The target is a four helix bundle protein from Bacteroidota, possibly just one domain of it. The site is a mostly helical surface with hydrophobic side chains flanked by polar and acidic ones, and the binder is a 122-residue nanobody.

Target sequence: MTQVEFNEQFRKRTKKLSLEVIQWYAALKSKPDEVRIMGKQLIRSVTSTAANFRAACRARSQAERFAKL

Starting nanobody: QVQLQESGGGLVQAGGSLRLSCAASGNISRILMMGWYRQAPGKEREFVASIDLYGSTKYADSVKGRFTISRDNAKNTVYLQMNSLKPEDTAVYYCAVIARPRGSSIKIPFYWGQGTQVTVSS

The two are predicted to dock like this:
């Protein structure tokens, strides 16, 4: 597996997981404090991981493009 | 369809240490988060610590610096190392797991253990 292929698979998997967690939390009929605490922690973690990975990939591509001038 | 088994509780003197374990078994596709709650007599259940699938940890303020959560993904097991224990740490400790069961990508149940007693004597 190439680095490019790995990055693309990881990006797609982290995005898919983030959507699944958001949908799960939104669909809960009741949210006792215990579920809310860990549920919100999980939402924050999966969404921030997906966003940070995409930003790092984009910044690397921009740096590579400018280096060729 | 998922079973949680806690262990490692007991009686310990103040200043001592205990290590709790929680093993998850059953029809699990992926564990998304594991954590610990505790409930002292006459009090509401409170959050202690959690660790997610990316290794990110959170702690209640009352246990920061004394407790450490970790996991072994190969065993679907979470650990809580409890150091510098105080009488106010006396409680039933409950393992909690957010996991996807096999055969459903949408359903993500929240699972609870039966609890393990921790008693810290002064």
């Amino acid at each position: 597996m190439t680095q490019v292929e790995f990055n693309e698979q990881f990006r797609k998997r982290t995005k898919k997981l983030s959507l699944e967690v958001i949908q799960w939390y939104a669909a809960l009929k009741s949210k006792p404090d215990e579920v809310r605490i860990m549920g919100k922690q999980l939402i924050r973690s999966v969404t921030s991981t997906a966003a940070n990975f995409r930003a790092a990939c984009r910044a690397r591509s921009q740096a590579e493009r400018f280096a060729k001038l | 369809q998922v079973q949680l088994q806690e262990s490692g509780g007991g009686l310990v003197q103040a200043g001592g240490s205990l290590r709790l374990s929680c093993a998850a078994s059953g029809n699990i596709s992926r564990i998304l988060m594991m954590g610990w709650y505790r409930q002292a007599p006459g009090k509401e259940r409170e959050f202690v610590a959690s660790i997610d699938l990316y290794g990110s940890t959170k702690y209640a303020d009352s246990v920061k610096g004394r407790f450490t959560i970790s996991r072994d993904n190969a065993k679907n097991t979470v650990y809580l190392q409890m150091n510098s224990l105080k009488p106010e740490d006396t409680a039933v400790y409950y393992c909690a797991v957010i996991a996807r069961p096999r055969g459903s990508s949408i359903k993500i149940p929240f699972y609870w253990g039966q609890g393990t007693q921790v008693t810290v004597s002064s």

All structures here are predicted, and the effect of each substitution is inferred from the computed interface rather than measured. Numbering is sequential along each chain, with no antibody scheme applied.

At the start, binder M33 in CDR1 and I98 in CDR3 both lie against target M38 and L42. CDR2 hydrogen bonds to target Q41 and S45, while framework residues Y37, R45 and W112 gather around target E34. I compare each variant with the best design so far, called the reference, and all substitutions are in the nanobody.

The predicted grip of the I108M variant on the target neither tightens nor loosens appreciably. In CDR3, I108 rests against target W24 and makes a backbone hydrogen bond to it. Methionine keeps both interactions and also reaches target E20 and V21, but the extra contact brings no clear benefit, so the starting design remains the reference.

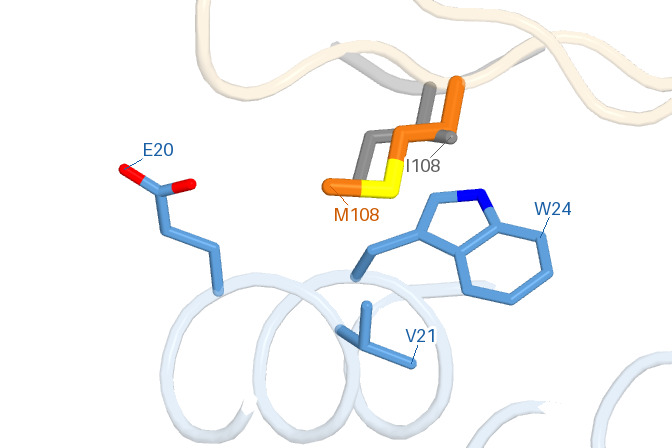
I108M beside target E20, V21 and W24, with the old side chain gray, the new one orange and target residues blue. In every panel, a dashed line is a polar contact in that particular model; the description keeps to bonds found in a majority of the models.

The paired CDR2 substitutions D52N and Y54S severely compromise predicted affinity. In the reference, D52 hydrogen bonds to target S45, and Y54 lies on target V46 and T49. The variant cannot be placed reliably on the target. Losing the charge, the aromatic ring or both could be responsible.

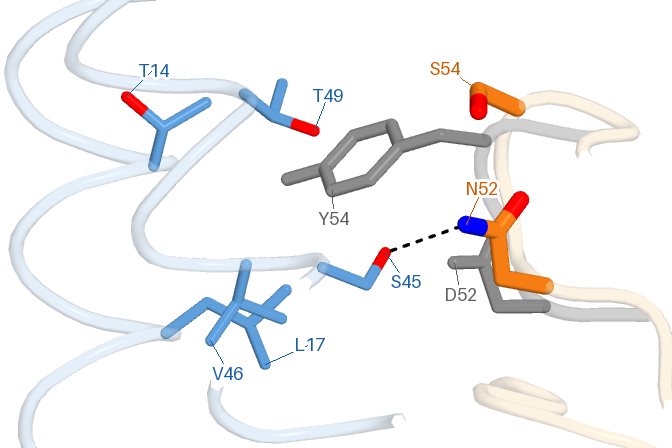
D52N and Y54S with target T14, L17, S45, V46 and T49.

Following I98P in CDR3, the modelled complex is far less stable. Isoleucine here touches target W24, M38 and L42, an entirely hydrophobic set, whereas proline yields no trustworthy binding geometry. Proline probably covers that patch poorly, and having no backbone NH, it may also distort the base of the loop.

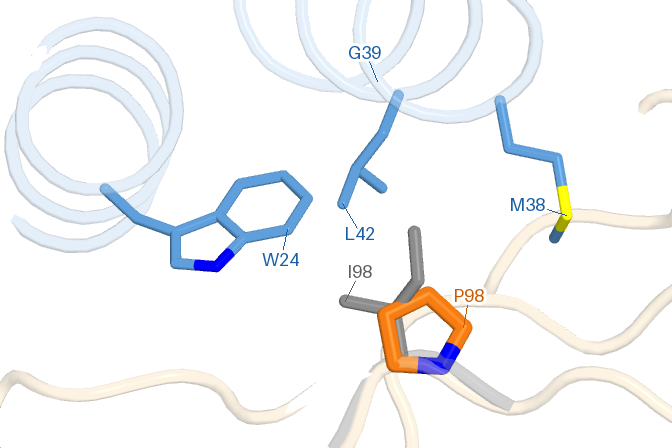
I98P with target W24, M38, G39 and L42.

I98N appears detrimental to predicted binding. Asparagine loses isoleucine's contact with target M38 and only grazes W24 and L42. Binder F110 picks up target W24, without making up the difference. The drop is smaller than with proline, but both results suggest that this patch needs a substantial nonpolar side chain.

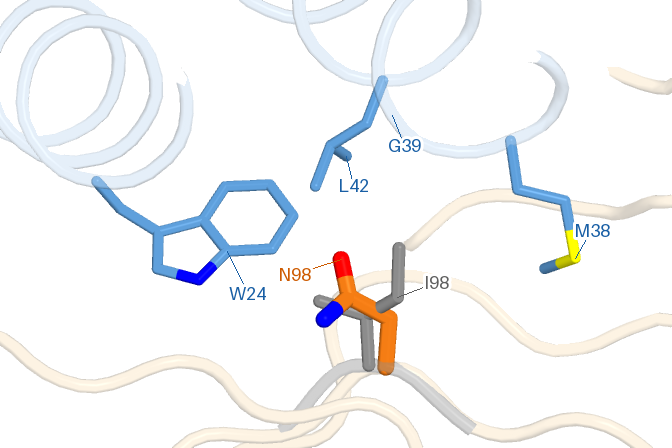
I98N with target W24, M38, G39 and L42.

If I had to sum up the prediction for R30L plus Y54F in a word, it'd be better. In CDR1, R30 hardly reaches target L17, while leucine settles against both L17 and L69, a natural match of aliphatic side chains. In CDR2, the ring at 54 sheds its hydroxyl and trades target V46 and T49 for S45 and A55.

Elsewhere, binder L32 gains target L17, binder D52 fits more closely against target S45, and binder R100 hydrogen bonds to the backbone of target K68. I can't divide the credit between the two substitutions, and both carry forward into the new reference.

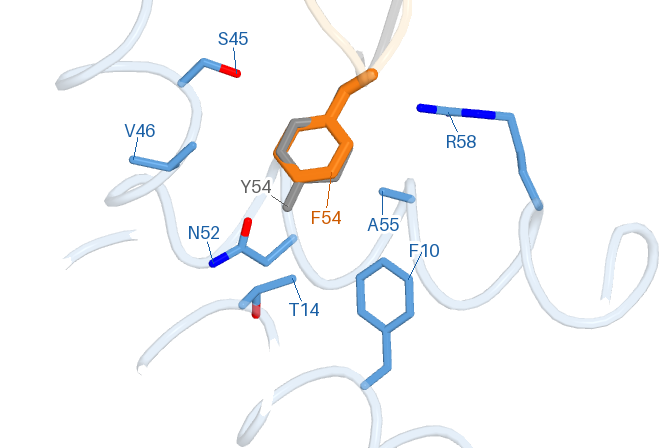
Y54F, with the old binder laid onto the new pose, among target residues including S45, V46, N52 and A55.

On the matter of L32R with D52E, predicted binding suffers badly. L32 in CDR1 normally sits against target L17 and L42, and D52 bonds to target S45, but the variant has no dependable pose. Arginine would bring a charge between two leucines, and glutamate might overshoot the serine. Either could account for the loss.

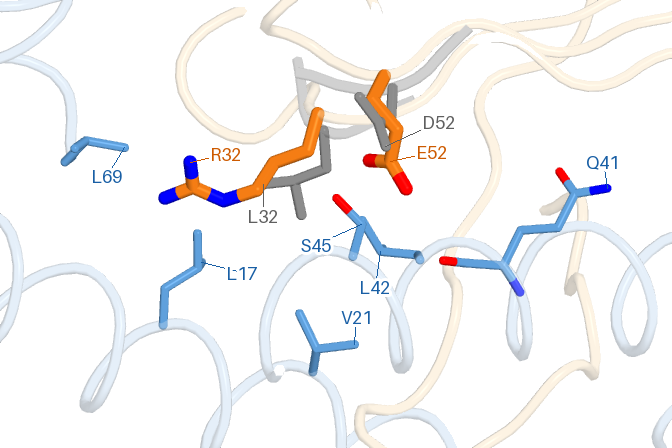
L32R and D52E laid onto the earlier design's pose, with target residues including L17, L42 and S45.

The computed grip of the D52H variant loosens sharply. Aspartate both hydrogen bonds to and nestles against target S45, and with histidine no convincing arrangement emerges. This substitution comes alone, so position 52 is sensitive in its own right. My inference is that a short carboxylate fits beside the serine in a way that an imidazole ring cannot.

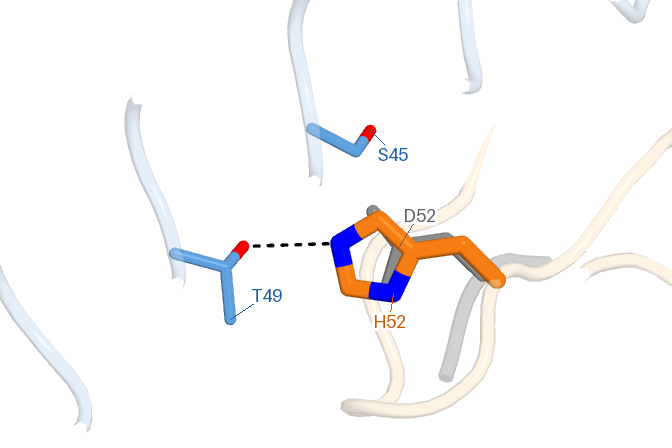
D52H with target S45 and T49.

Combining S29D with D52H greatly compromises expected affinity. S29 in CDR1 only brushes target K68. An aspartate there could in principle pair with the lysine, but the complex is too uncertain to show it. Since replacing D52 with histidine is already very damaging, this says little about S29D.

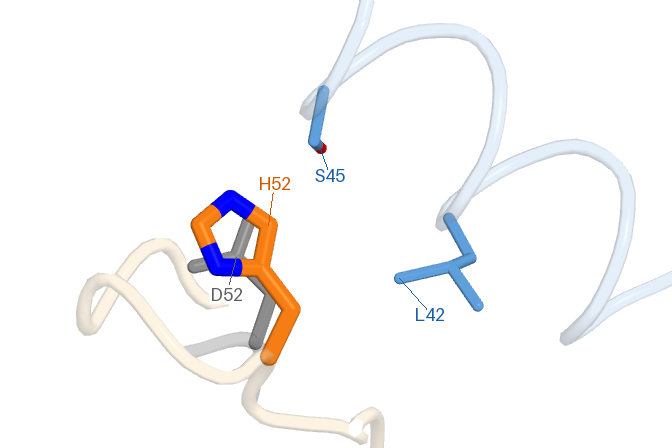
D52H in the double variant, with target L42 and S45.

Following L32I, the complex is predicted to be much less stable. Leucine spans target L17 and L42, whereas isoleucine keeps only L42. Binder R45 also loses its packing against target E34, as does binder D52 against target S45, although binder F54 gains target V46. The two side chains are isomers, so shape is the likely issue: branching next to the backbone seems to suit this spot poorly.

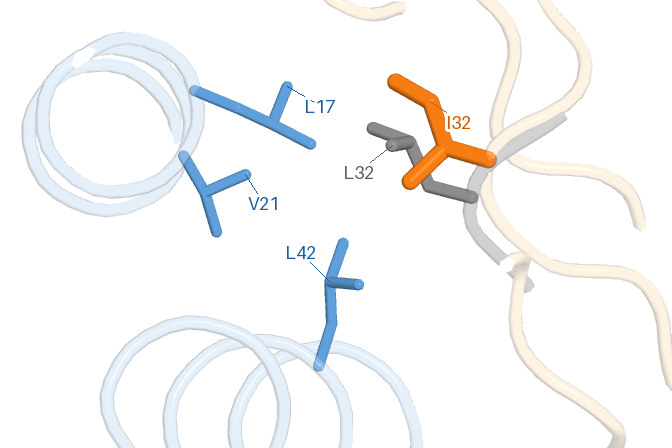
L32I with target L17, V21 and L42.

R100L together with F110V appears strongly detrimental to modelled binding. In the reference CDR3, R100 forms a salt bridge with target E20 and a hydrogen bond to the K68 backbone, while F110 covers target V35 and M38. The variant finds no reliable placement, plausibly because it gives up a charge pair and a broad hydrophobic contact at once.

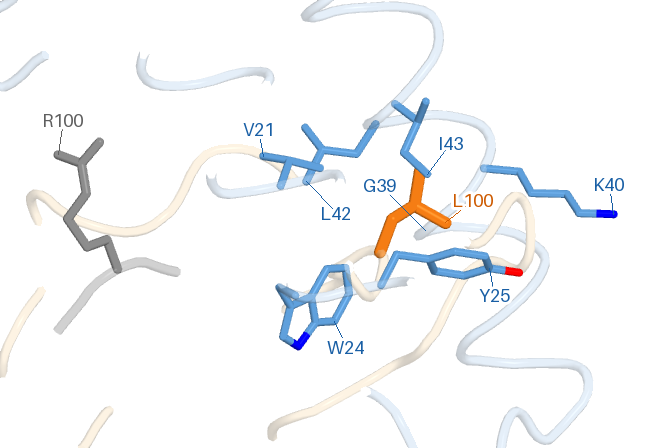
R100L laid onto the earlier design's pose, with target residues including V21, W24, Y25 and L42.

In a word, the prediction for P109G is better. Proline and glycine at this CDR3 position both merely skim target W24, so the local contacts don't explain the gain. Farther off, framework R45 gains a salt bridge with target E34. Glycine's flexibility may let the loop and its neighbours settle more comfortably, though that is a guess. P109G joins R30L and Y54F in the reference.

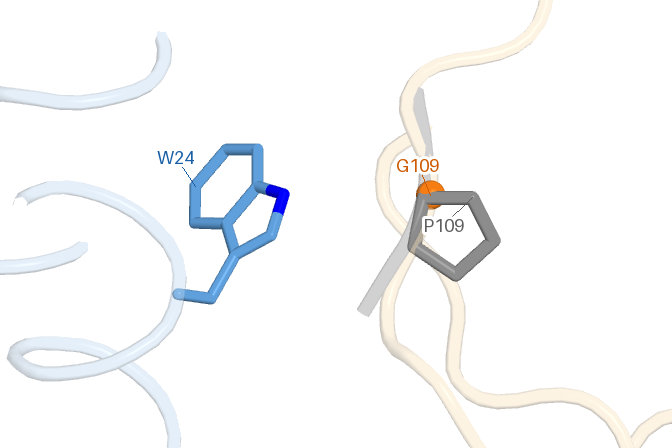
P109G beside target W24.

As for R100H with F110P, computed binding suffers heavily. R100 pairs with target E20, and F110 now lies across target E34, V35 and M38. The variant gives no credible pose to compare. Histidine is shorter than arginine and mostly neutral, and proline removes the aromatic ring while constraining the backbone, so both are suspects.

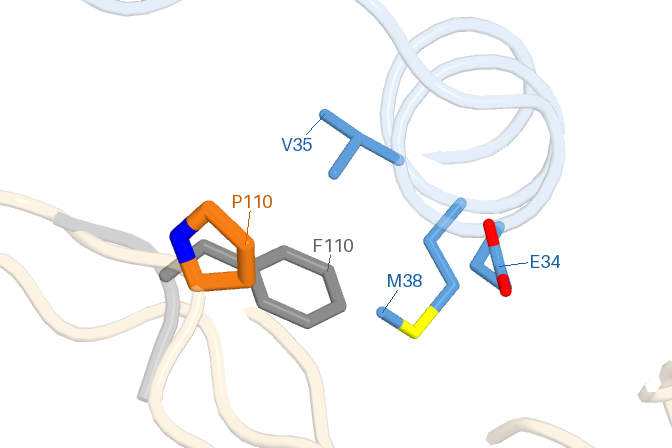
F110P with target E34, V35 and M38.

With I108M made on the current reference, the predicted grip is about the same. Isoleucine by now already touches target E20, V21 and W24, and methionine reproduces those contacts along with the backbone hydrogen bond to W24. Binder L30 loses target L69 at no evident cost. Either hydrophobic side chain seems acceptable, and I108 stays.

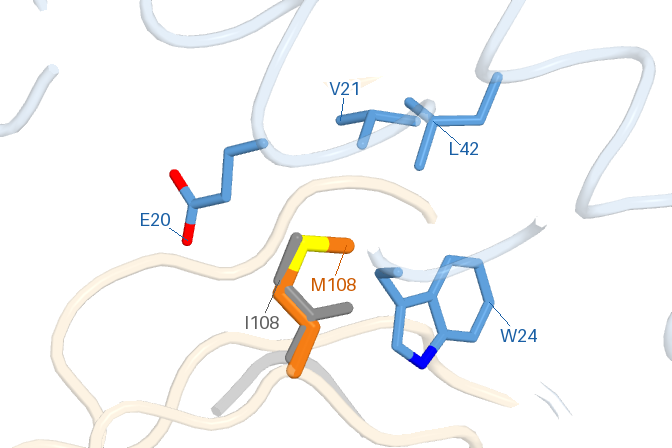
I108M with target E20, V21, W24 and L42.

The D52G and G109R pair compromises predicted affinity. Glycine at 52 gives up the hydrogen bond to target S45 and makes no lasting contact, while arginine at 109 skims target W24 just as glycine does. Also gone are the contacts of binder L30 with target L69 and binder F47 with target Q41, plus the salt bridge from binder R45 to target E34. This fits the earlier sensitivity at 52, though stiffening position 109 could contribute.

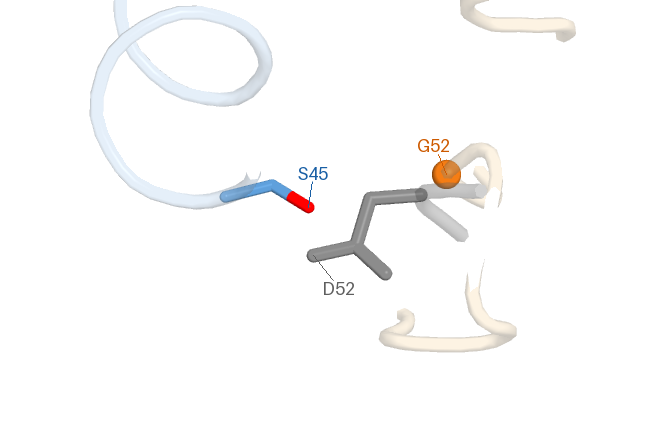
D52G beside target S45.

Following L30I and L53R, the modelled complex is less stable. L30 lies against target L17, K68 and L69, but isoleucine holds none of them steadily. In CDR2, L53 makes a backbone hydrogen bond to target R65, whereas arginine only grazes target L17 and V46. Binder A96 and F110 also lose target M38 and E34, respectively. The change at 30 recalls L32I, but a new positive charge near target R65 might be equally unwelcome.

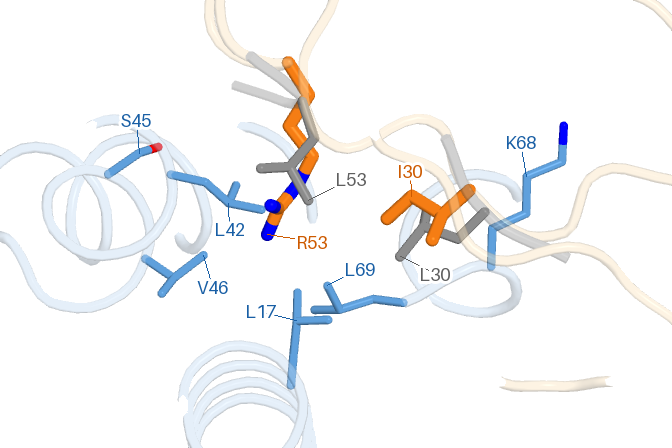
L30I and L53R with target L17, L42, S45, V46, K68 and L69.

F110V on its own appears detrimental to predicted binding. Valine touches target W24 instead of the E34, V35 and M38 surface that phenylalanine covers, and is probably too small to replace the ring. The salt bridge from binder R45 goes too, as does the packing of binder F47 on target Q41 and binder D52 on target S45, although binder F54 gains that serine.

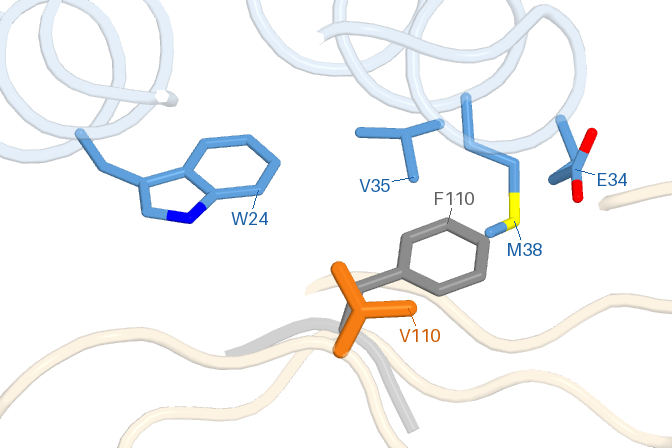
F110V with target W24, E34, V35 and M38.

The best design overall carries R30L, Y54F and P109G. It is predicted to bind far better than the start, and its interface is modelled with confidence.

Final nanobody: QVQLQESGGGLVQAGGSLRLSCAASGNISLILMMGWYRQAPGKEREFVASIDLFGSTKYADSVKGRFTISRDNAKNTVYLQMNSLKPEDTAVYYCAVIARPRGSSIKIGFYWGQGTQVTVSS

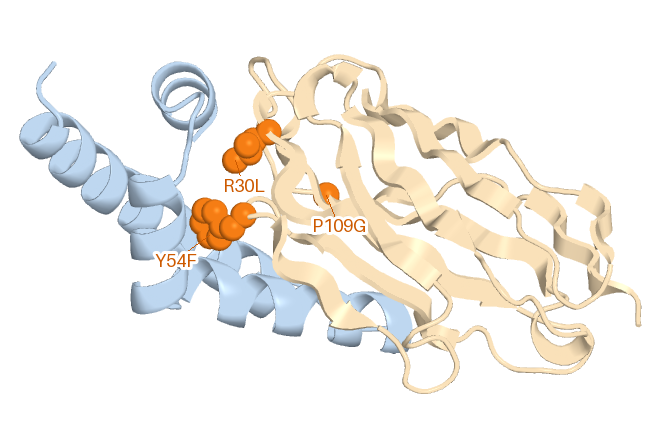
The final complex, with the target pale blue, the binder pale orange, and R30L, Y54F and P109G marked by orange spheres.

For this target, the predictions favor well-fitted hydrophobic cover. That means binder leucines at 30 and 32 around target L17, isoleucine at 98 against target W24, M38 and L42, and phenylalanine at 110 over target V35 and M38. Binder position 108 accepts isoleucine or methionine, and 109 does better with glycine than proline. Binder L30 and F54 are favored as a pair, with their separate contributions unknown.

Around that core, the predictions favor keeping binder D52 on target S45. The best design also has salt bridges from binder R100 to target E20 and binder R45 to target E34, though neither arginine is tested alone. What to avoid in the binder is proline or a polar side chain at 98, a small one at 110, histidine at 52, and even the conservative-looking change from leucine to isoleucine at 32.